Interviewer: The target is a carboxypeptidase family protein from Actinomycetes: MLGIVRRSALAGALAMSLAVATVGFAPPSAAATPPYGLLKLVFRCAHVGSVSVKVVGPGVAASARDDNGTHYFRGRPGAYRVKRLANGRIAPRSRLIQIPKFSTRTVNVCSLKWPGRP

The starting binder is a nanobody, numbered sequentially along its chain: QLQLVESGGGLVQPGGSLRLSCEASGFTLSNYDMAWYRQAPGKQRELVAVISTSGRAMYADSVKGRFTISRDNAKNTVYLQMNSLRPEDTAIYYCAKLDDSSNHIFKIYWGKGTPVTVSS

Co-folded model of the target and the binder:
């Protein structure tokens, strides 16, 4: 099971004091997030086993690994690079995907006909 | 145990209206962005509407002005009011809990769906 990878800036520096207890403000959350799009990552990988994918964009680096299932990436509208990593049975591929606001784009991770370059 | 139970679908003539409900259990609905998706036969499941925890709604262009998403947090329920229905709105409609809010990969929790057919 892939762990969640999140790069976020925590504005609150932790001092050795109890000031942390008075910081009741949460970092920005989905409730305050501007419009977003979805990237649907379909893992139909029985022919090659588990495959890893990275999604890279402005301020974003997220990973997933699966052999059978569907995962989603949620982010601000824009261009994202989807990188399929080699696992010894499937070639690495990298492709640029535009995710418009309020849309879903689909990547079949283990397709042998992936457009784009290694 | 999380559950999303959709209801209110059915057969309706073009120009008609339906109100879909999605009752949530096993979690506090007010803590999550919620969405309606739909899937027509032979097509990919597509996003229809999102309502944020603050109540701000966003819509797909194809339904804007005709559909209204709302939430009643006291009843742990999300609604989709569908007006001026067209045959292309025919689909199974799914309630969805959006489990994560930013910049990582997650799985969507889906309801079982409620079918909507718009036909003369």
């Amino acid at each position: 099971m892939l762990g969640i990878v999140r790069r976020s800036a925590l504005a609150g520096a932790l001092a050795m004091s109890l000031a942390v207890a008075t910081v009741g403000f949460a970092p920005p959350s989905a409730a305050a997030t501007p419009p977003y799009g979805l990237l649907k990552l379909v893992f139909r990988c029985a022919h090659v086993g588990s495959v890893s994918v990275k999604v890279v964009g402005p301020g974003v680096a997220a990973s997933a690994r699966d052999d059978n299932g569907t995962h989603y990436f949620r982010g601000r509208p824009g261009a994202y690079r989807v990188k399929r990593l080699a696992n010894g049975r499937i070639a690495p591929r990298s492709r640029l995907i535009q995710i418009p606001k309020f849309s879903t784009r689909t990547v079949n991770v283990c397709s042998l006909k992936w457009p784009g370059r290694p | 145990q999380l559950q999303l139970v959709e209801s209110g679908g059915g057969l309706v003539q073009p120009g008609g209206s339906l109100r879909l409900s999605c009752e949530a259990s096993g979690f506090t609905l007010s803590n999550y962005d919620m969405a309606w998706y739909r899937q027509a036969p032979g097509k990919q499941r597509e996003l229809v509407a999102v309502i944020s925890t603050s109540g701000r709604a966003m819509y797909a262009d194809s339904v804007k002005g005709r559909f209204t998403i709302s939430r009643d947090n006291a009843k742990n329920t999300v609604y989709l009011q569908m007006n001026s229905l067209r045959p292309e709105d025919t689909a199974i409609y799914y309630c969805a809990k959006l489990d994560d809010s930013s910049n990582h990969i997650f799985k969507i929790y889906w309801g079982k769906g409620t079918p909507v057919t718009v036909s003369s």

Designer: All structures and effects on binding here are computed predictions, presumably reasonable guesses, rather than measurements.

Interviewer: Is the binder's Phe106Ile mutant predicted to bind more tightly than the starting design?

Designer: No, predicted binding is far weaker. Phe106, in CDR3, lies against the target's strand residues Tyr72, Phe73 and Arg74, with a backbone hydrogen bond to Tyr72. Isoleucine yields no reliable pose, perhaps because that surface needs a broad ring.

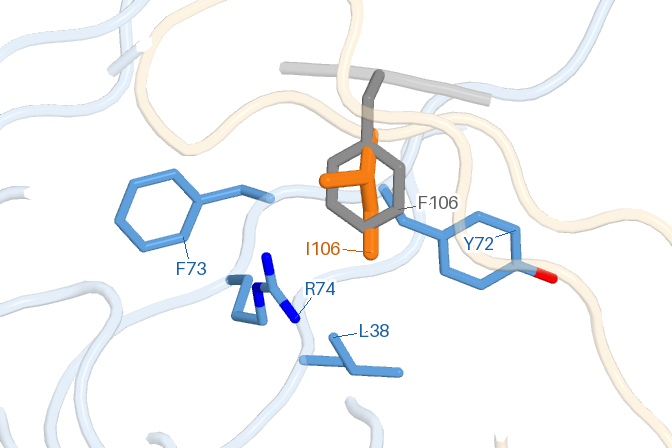
Phe106Ile, with the old side chain gray, the new one orange, and target residues Leu38, Tyr72, Phe73 and Arg74 blue. Throughout, dashed lines are the polar contacts of just the one model drawn; the discussion ignores those that don't recur across predictions.

Interviewer: Would Ile105Val, next door, tighten or loosen the grip?

Designer: Loosen it, the prediction says. Ile105 nestles among the target's Leu41, Ala62, Ser63, Ala64, His71 and Phe73. Valine is one carbon smaller and may underfill that patch, though its placement is uncertain.

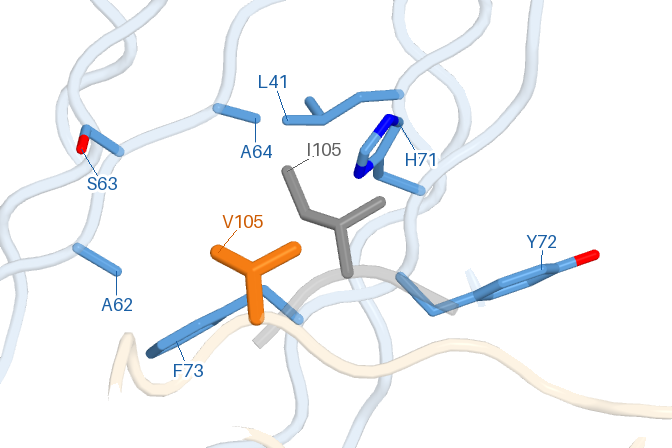
Ile105Val beside target residues Leu41, Ala62, Ala64 and Phe73.

Interviewer: Does Ile105Thr weaken or strengthen binding?

Designer: It greatly weakens predicted binding, and no dependable pose emerges. Threonine is both shorter and more polar than isoleucine, probably a double penalty on a mostly nonpolar patch.

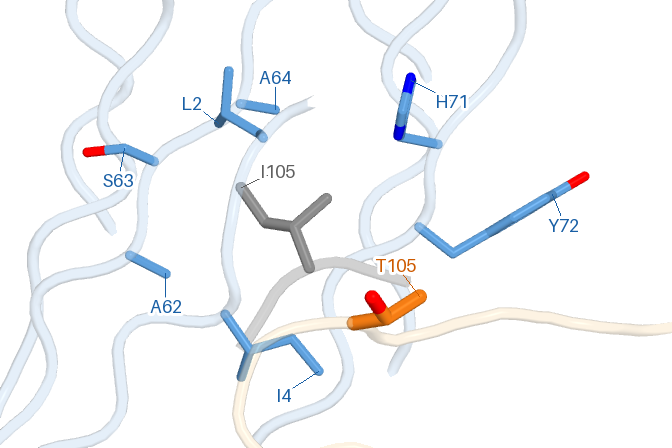
Ile105Thr laid onto the earlier pose, with target residues Ala62, Ser63, Ala64 and His71.

Interviewer: Does the Lys107His mutant bind more tightly than the current lead, still the starting design?

Designer: No, it is expected to bind much more weakly. Lys107 in CDR3 rests against the target's His71. A shorter, stiffer histidine may not reproduce that contact, but the mutant has no trustworthy pose to check.

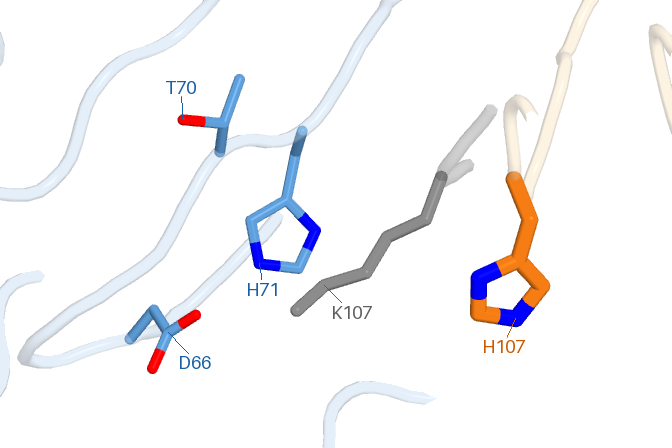
Lys107His laid onto the earlier pose, with target residues Asp66, Thr70 and His71.

Interviewer: Would Leu98Lys tighten or loosen the grip?

Designer: Loosen it sharply, as modelled. Leu98, early in CDR3, only grazes the target's Tyr36 and Arg74. Lysine leaves the pose unresolved, possibly because it brings a positive charge near that arginine.

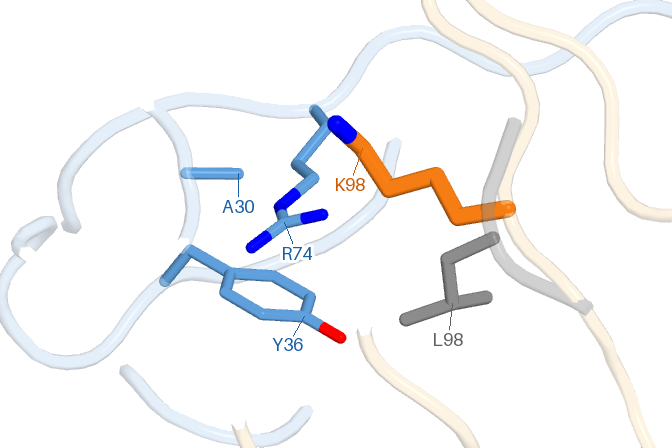
Leu98Lys laid onto the earlier pose, with target residues Ala30, Tyr36 and Arg74.

Interviewer: Does Thr53Phe, in CDR2, weaken or strengthen binding?

Designer: Neither; predicted binding is about steady. The pose shifts, but neither side chain keeps a lasting contact with the target, so the ring seems to have nothing to work on. Threonine stays.

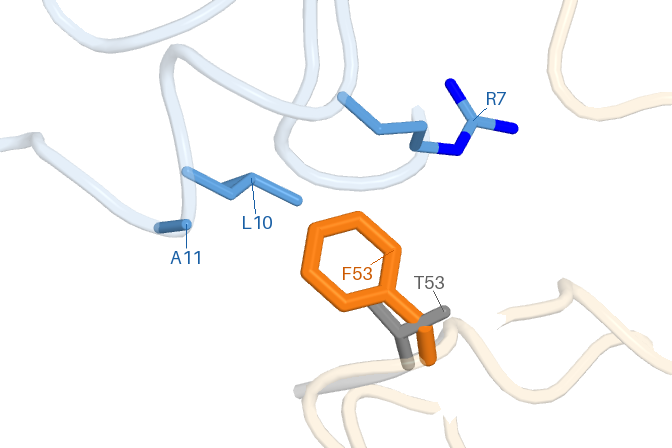
Thr53Phe, with the old binder laid onto the new pose, and target residues Arg7, Leu10 and Ala11.

Interviewer: Does the Ile105Asp mutant bind more tightly than the current lead?

Designer: No, computed binding is far weaker, with no convincing pose. Placing a carboxylate where isoleucine meets the target's Ala62, Ala64 and Phe73 would likely strip water from the charge with little compensation.

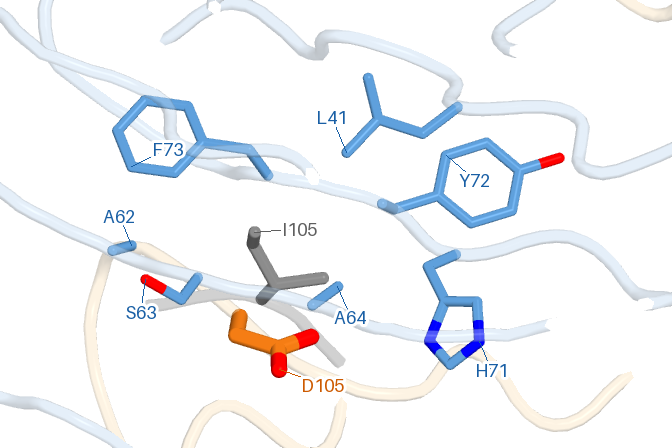
Ile105Asp laid onto the earlier pose, with target residues Leu41, Ala62, Ala64 and Phe73.

Interviewer: Would Ser101Glu, in CDR3, tighten or loosen the grip?

Designer: Tighten it, by prediction, and this mutant becomes the current lead. Serine merely brushes the target's Arg74, whereas the longer glutamate hydrogen-bonds to its His71.

The pose also shifts. Binder Asp61 and Asp100 gain salt bridges to target Lys101 and Arg74, respectively, and binder His104 replaces Asn103 against target Val60. Binder Asn103 loses its backbone bond to Arg74, and Ile105 leaves target Leu41. The benefit may come from this whole rearrangement.

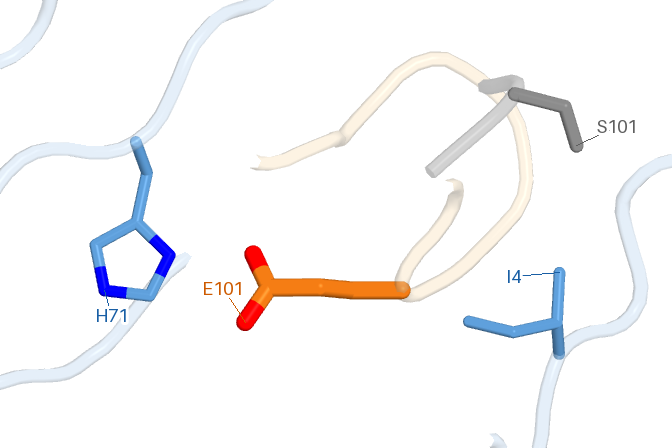
Ser101Glu, with the old binder laid onto the new pose, and target residues Ile4 and His71.

Interviewer: With Glu101 carried forward, does Met58Gln weaken or strengthen binding?

Designer: It weakens modelled binding. Met58 in CDR2 spans the target's loop residues Pro34, Pro35, Tyr36 and Phe102. Glutamine keeps only Phe102, suggesting that an amide suits these rings poorly. As the pose moves, binder Asp100 gains a salt bridge to target Arg7, but the binder loses Asp61's bridge and Lys107's hydrogen bond to the target's Thr70 backbone.

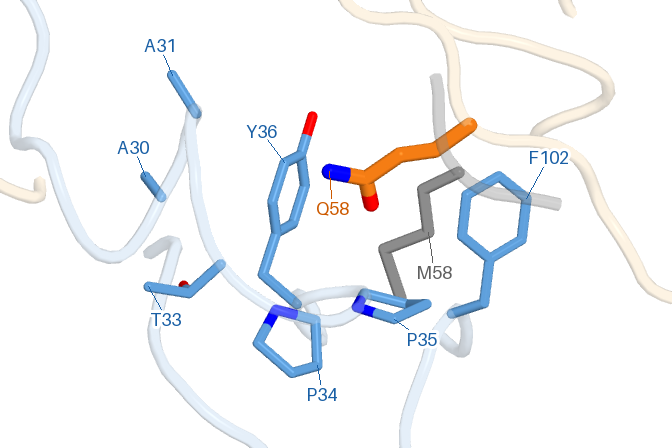
Met58Gln beside target residues Pro34, Pro35, Tyr36 and Phe102.

Interviewer: In this background, does the Phe106Ile mutant bind more tightly than the current lead?

Designer: No, predicted binding is weaker. In a shifted pose, isoleucine keeps the backbone bond to target Tyr72 and still touches Tyr72 and Arg74. It misses the target's Leu38, which phenylalanine now contacts, so reach appears to matter.

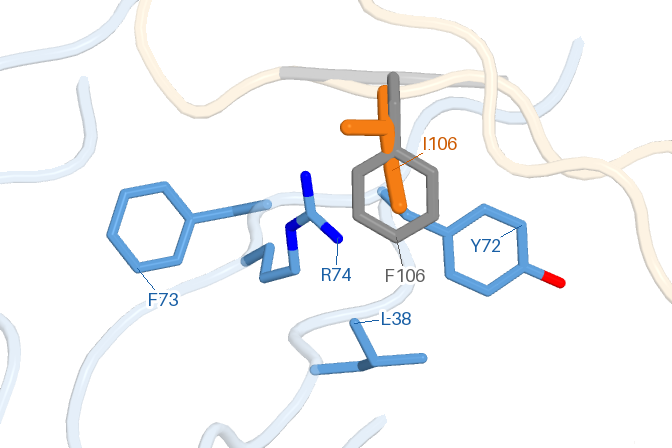
Phe106Ile beside target residues Leu38, Tyr72, Phe73 and Arg74.

Interviewer: Would His104Arg tighten or loosen the grip?

Designer: Loosen it considerably, according to the prediction. His104 in CDR3 fits against the target's Ala31, Val60 and Phe73 and hydrogen-bonds to the backbone of its Arg74. Arginine only skims the surface, perhaps being too long and too positive for this spot. The binder shifts and picks up contacts through Met58, Asp99 and Asn103, but loses its Asp61 and Asp100 salt bridges and Glu101's hydrogen bond.

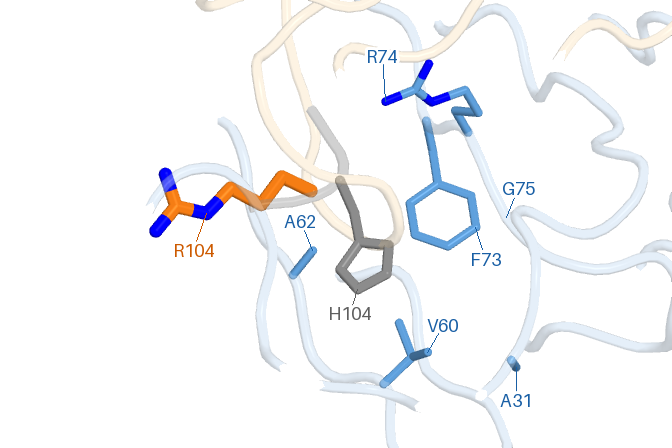
His104Arg beside target residues Ala31, Val60, Phe73 and Arg74.

Interviewer: Does Asn103Pro weaken or strengthen binding?

Designer: It strengthens predicted binding, so Pro103 joins Glu101 in the current lead. Asparagine lightly touches the target's Ala31 and Ala62, and proline, in a shifted pose, just grazes its Arg74. Those contacts don't explain the gain. Proline restricts the backbone and might hold CDR3 in a useful shape.

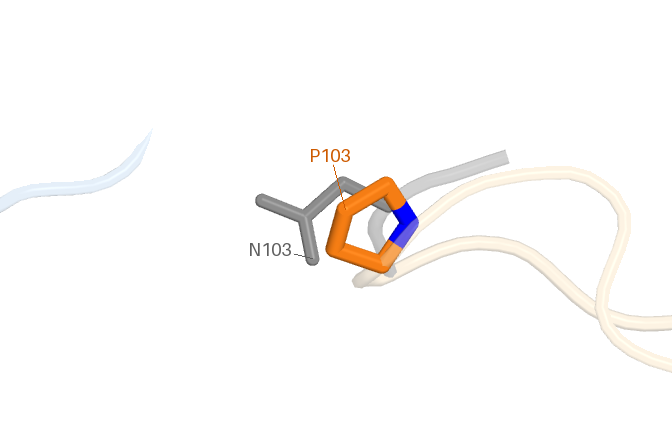
Asn103Pro, with the old binder laid onto the new pose and no target residue close enough to draw.

Interviewer: Does the Leu98Phe mutant bind more tightly than the current lead?

Designer: Yes, it is predicted to, and the mutation is kept. Leucine has no stable target contact in this background, while phenylalanine reaches the target's Tyr36, plausibly a favorable pairing of aromatic rings. Binder Asp33 also gains a hydrogen bond to that tyrosine, and binder Ser52 settles against target Pro34.

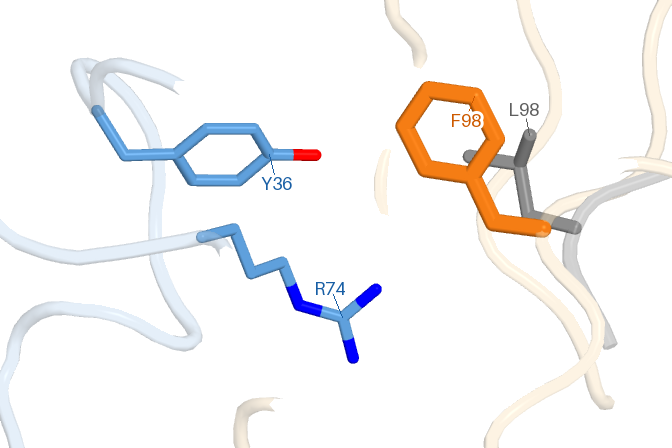
Leu98Phe beside target residues Tyr36 and Arg74.

Interviewer: Would Met58Val tighten or loosen the grip?

Designer: Loosen it, as computed. Valine retains the target's Pro34, Pro35 and Phe102 but loses Tyr36, as does binder Asp33. Binder Val50 gains contact with Pro34, apparently too little to compensate. Nonpolar character seems insufficient without methionine's length.

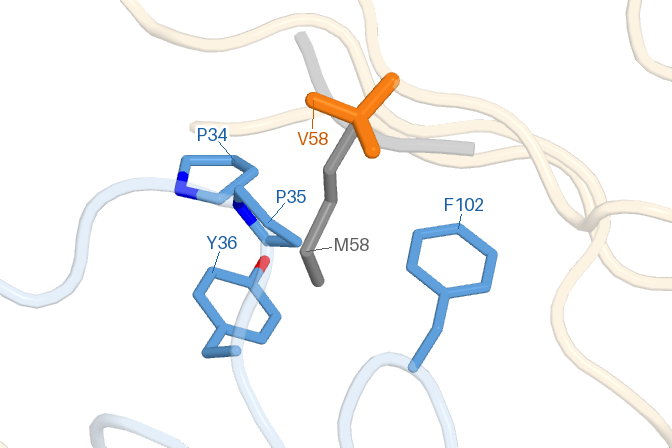
Met58Val beside target residues Pro34, Pro35, Tyr36 and Phe102.

Interviewer: Does Met58Asn weaken or strengthen binding?

Designer: It weakens expected binding. Asparagine keeps the target's Pro34 and Phe102 but gives up Pro35 and Tyr36. Binder Val50 now meets Pro34 and Phe102, while binder Ser52 leaves Pro34. Glutamine, valine and asparagine all miss target Tyr36, which may be their shared weakness.

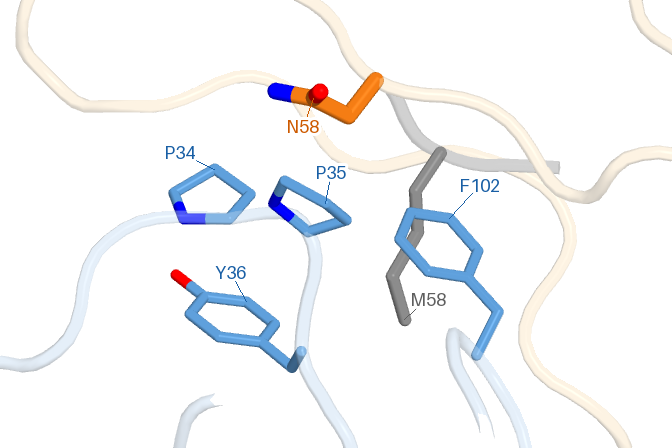
Met58Asn beside target residues Pro34, Pro35, Tyr36 and Phe102.

Interviewer: Does the Phe106Val mutant bind more tightly than the current lead?

Designer: No, modelled binding is far weaker. Like isoleucine, valine holds on to target Tyr72 and Arg74 but loses Leu38. The pose shifts too: binder Met58 leaves target Pro35 and Tyr36, and binder Asp33 loses its hydrogen bond, although binder Val50 gains Pro34 and Tyr36. The ring may help seat the binder as a whole.

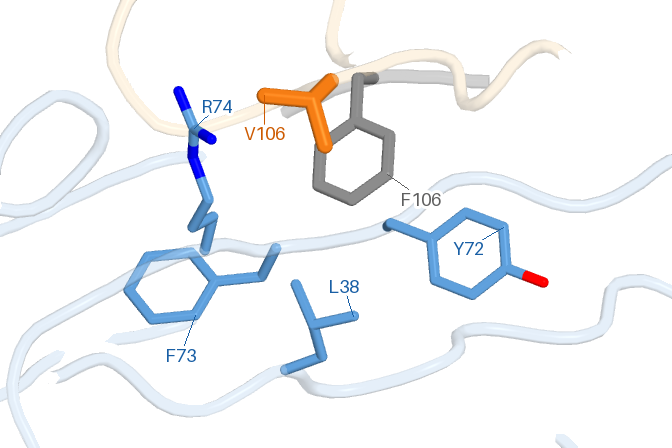
Phe106Val beside target residues Leu38, Tyr72, Phe73 and Arg74.

Interviewer: Would Phe98Ile tighten or loosen the grip?

Designer: Loosen it greatly, in the prediction. Phenylalanine's contact with target Tyr36 disappears, and the binder adopts a different pose, with isoleucine against target Pro27. A shorter, branched side chain probably cannot stand in for the ring.

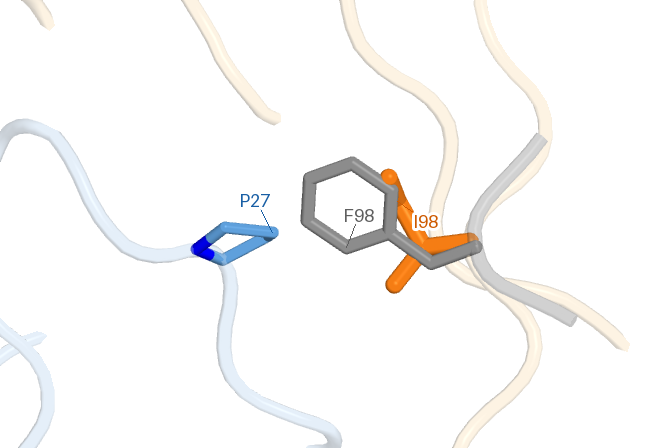
Phe98Ile, with the old binder laid onto the new pose, and target residue Pro27.

Interviewer: Which design ranks best overall?

Designer: The one carrying Ser101Glu, Asn103Pro and Leu98Phe, predicted to bind far better than the start: QLQLVESGGGLVQPGGSLRLSCEASGFTLSNYDMAWYRQAPGKQRELVAVISTSGRAMYADSVKGRFTISRDNAKNTVYLQMNSLRPEDTAIYYCAKFDDESPHIFKIYWGKGTPVTVSS

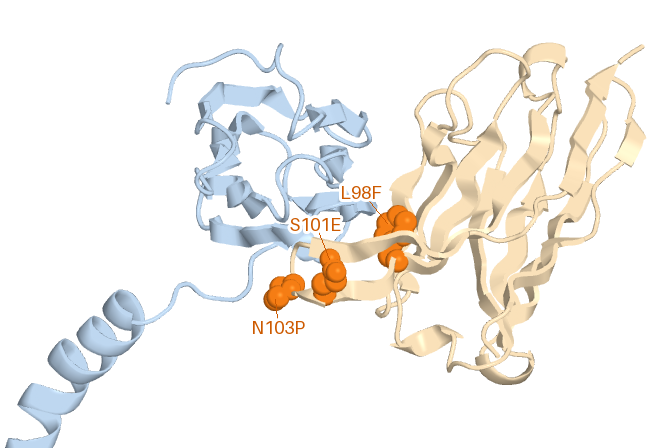
The whole final complex, with the target pale blue, the binder pale orange, and the side chains from Leu98Phe, Ser101Glu and Asn103Pro as orange spheres.

Interviewer: What does this target want from a binder?

Designer: The predictions favor a CDR3 lying along the target's strand from His71 to Arg74, an interface modelled with confidence in the final design. The binder's His104 and Phe106 supply rings and backbone hydrogen bonds, and its Ile105 provides nonpolar bulk against target Ala62, Ala64 and Phe73. Binder Lys107 and Ile108 rest on target His71 and Tyr72.

Around that core, they favor acidic binder side chains: Asp33 and Asp100 for target Arg74, and Glu101 for target His71. The target's loop around Pro34 and Tyr36 appears to suit a long, flexible, nonpolar residue at binder position 58 and an aromatic one at 98. Proline is favored at 103, possibly for loop shape.

On the binder, the predictions argue against smaller or polar residues at 58 and 105, branched aliphatic replacements for the rings at 98 and 106, lysine at 98, arginine at 104 and histidine at 107.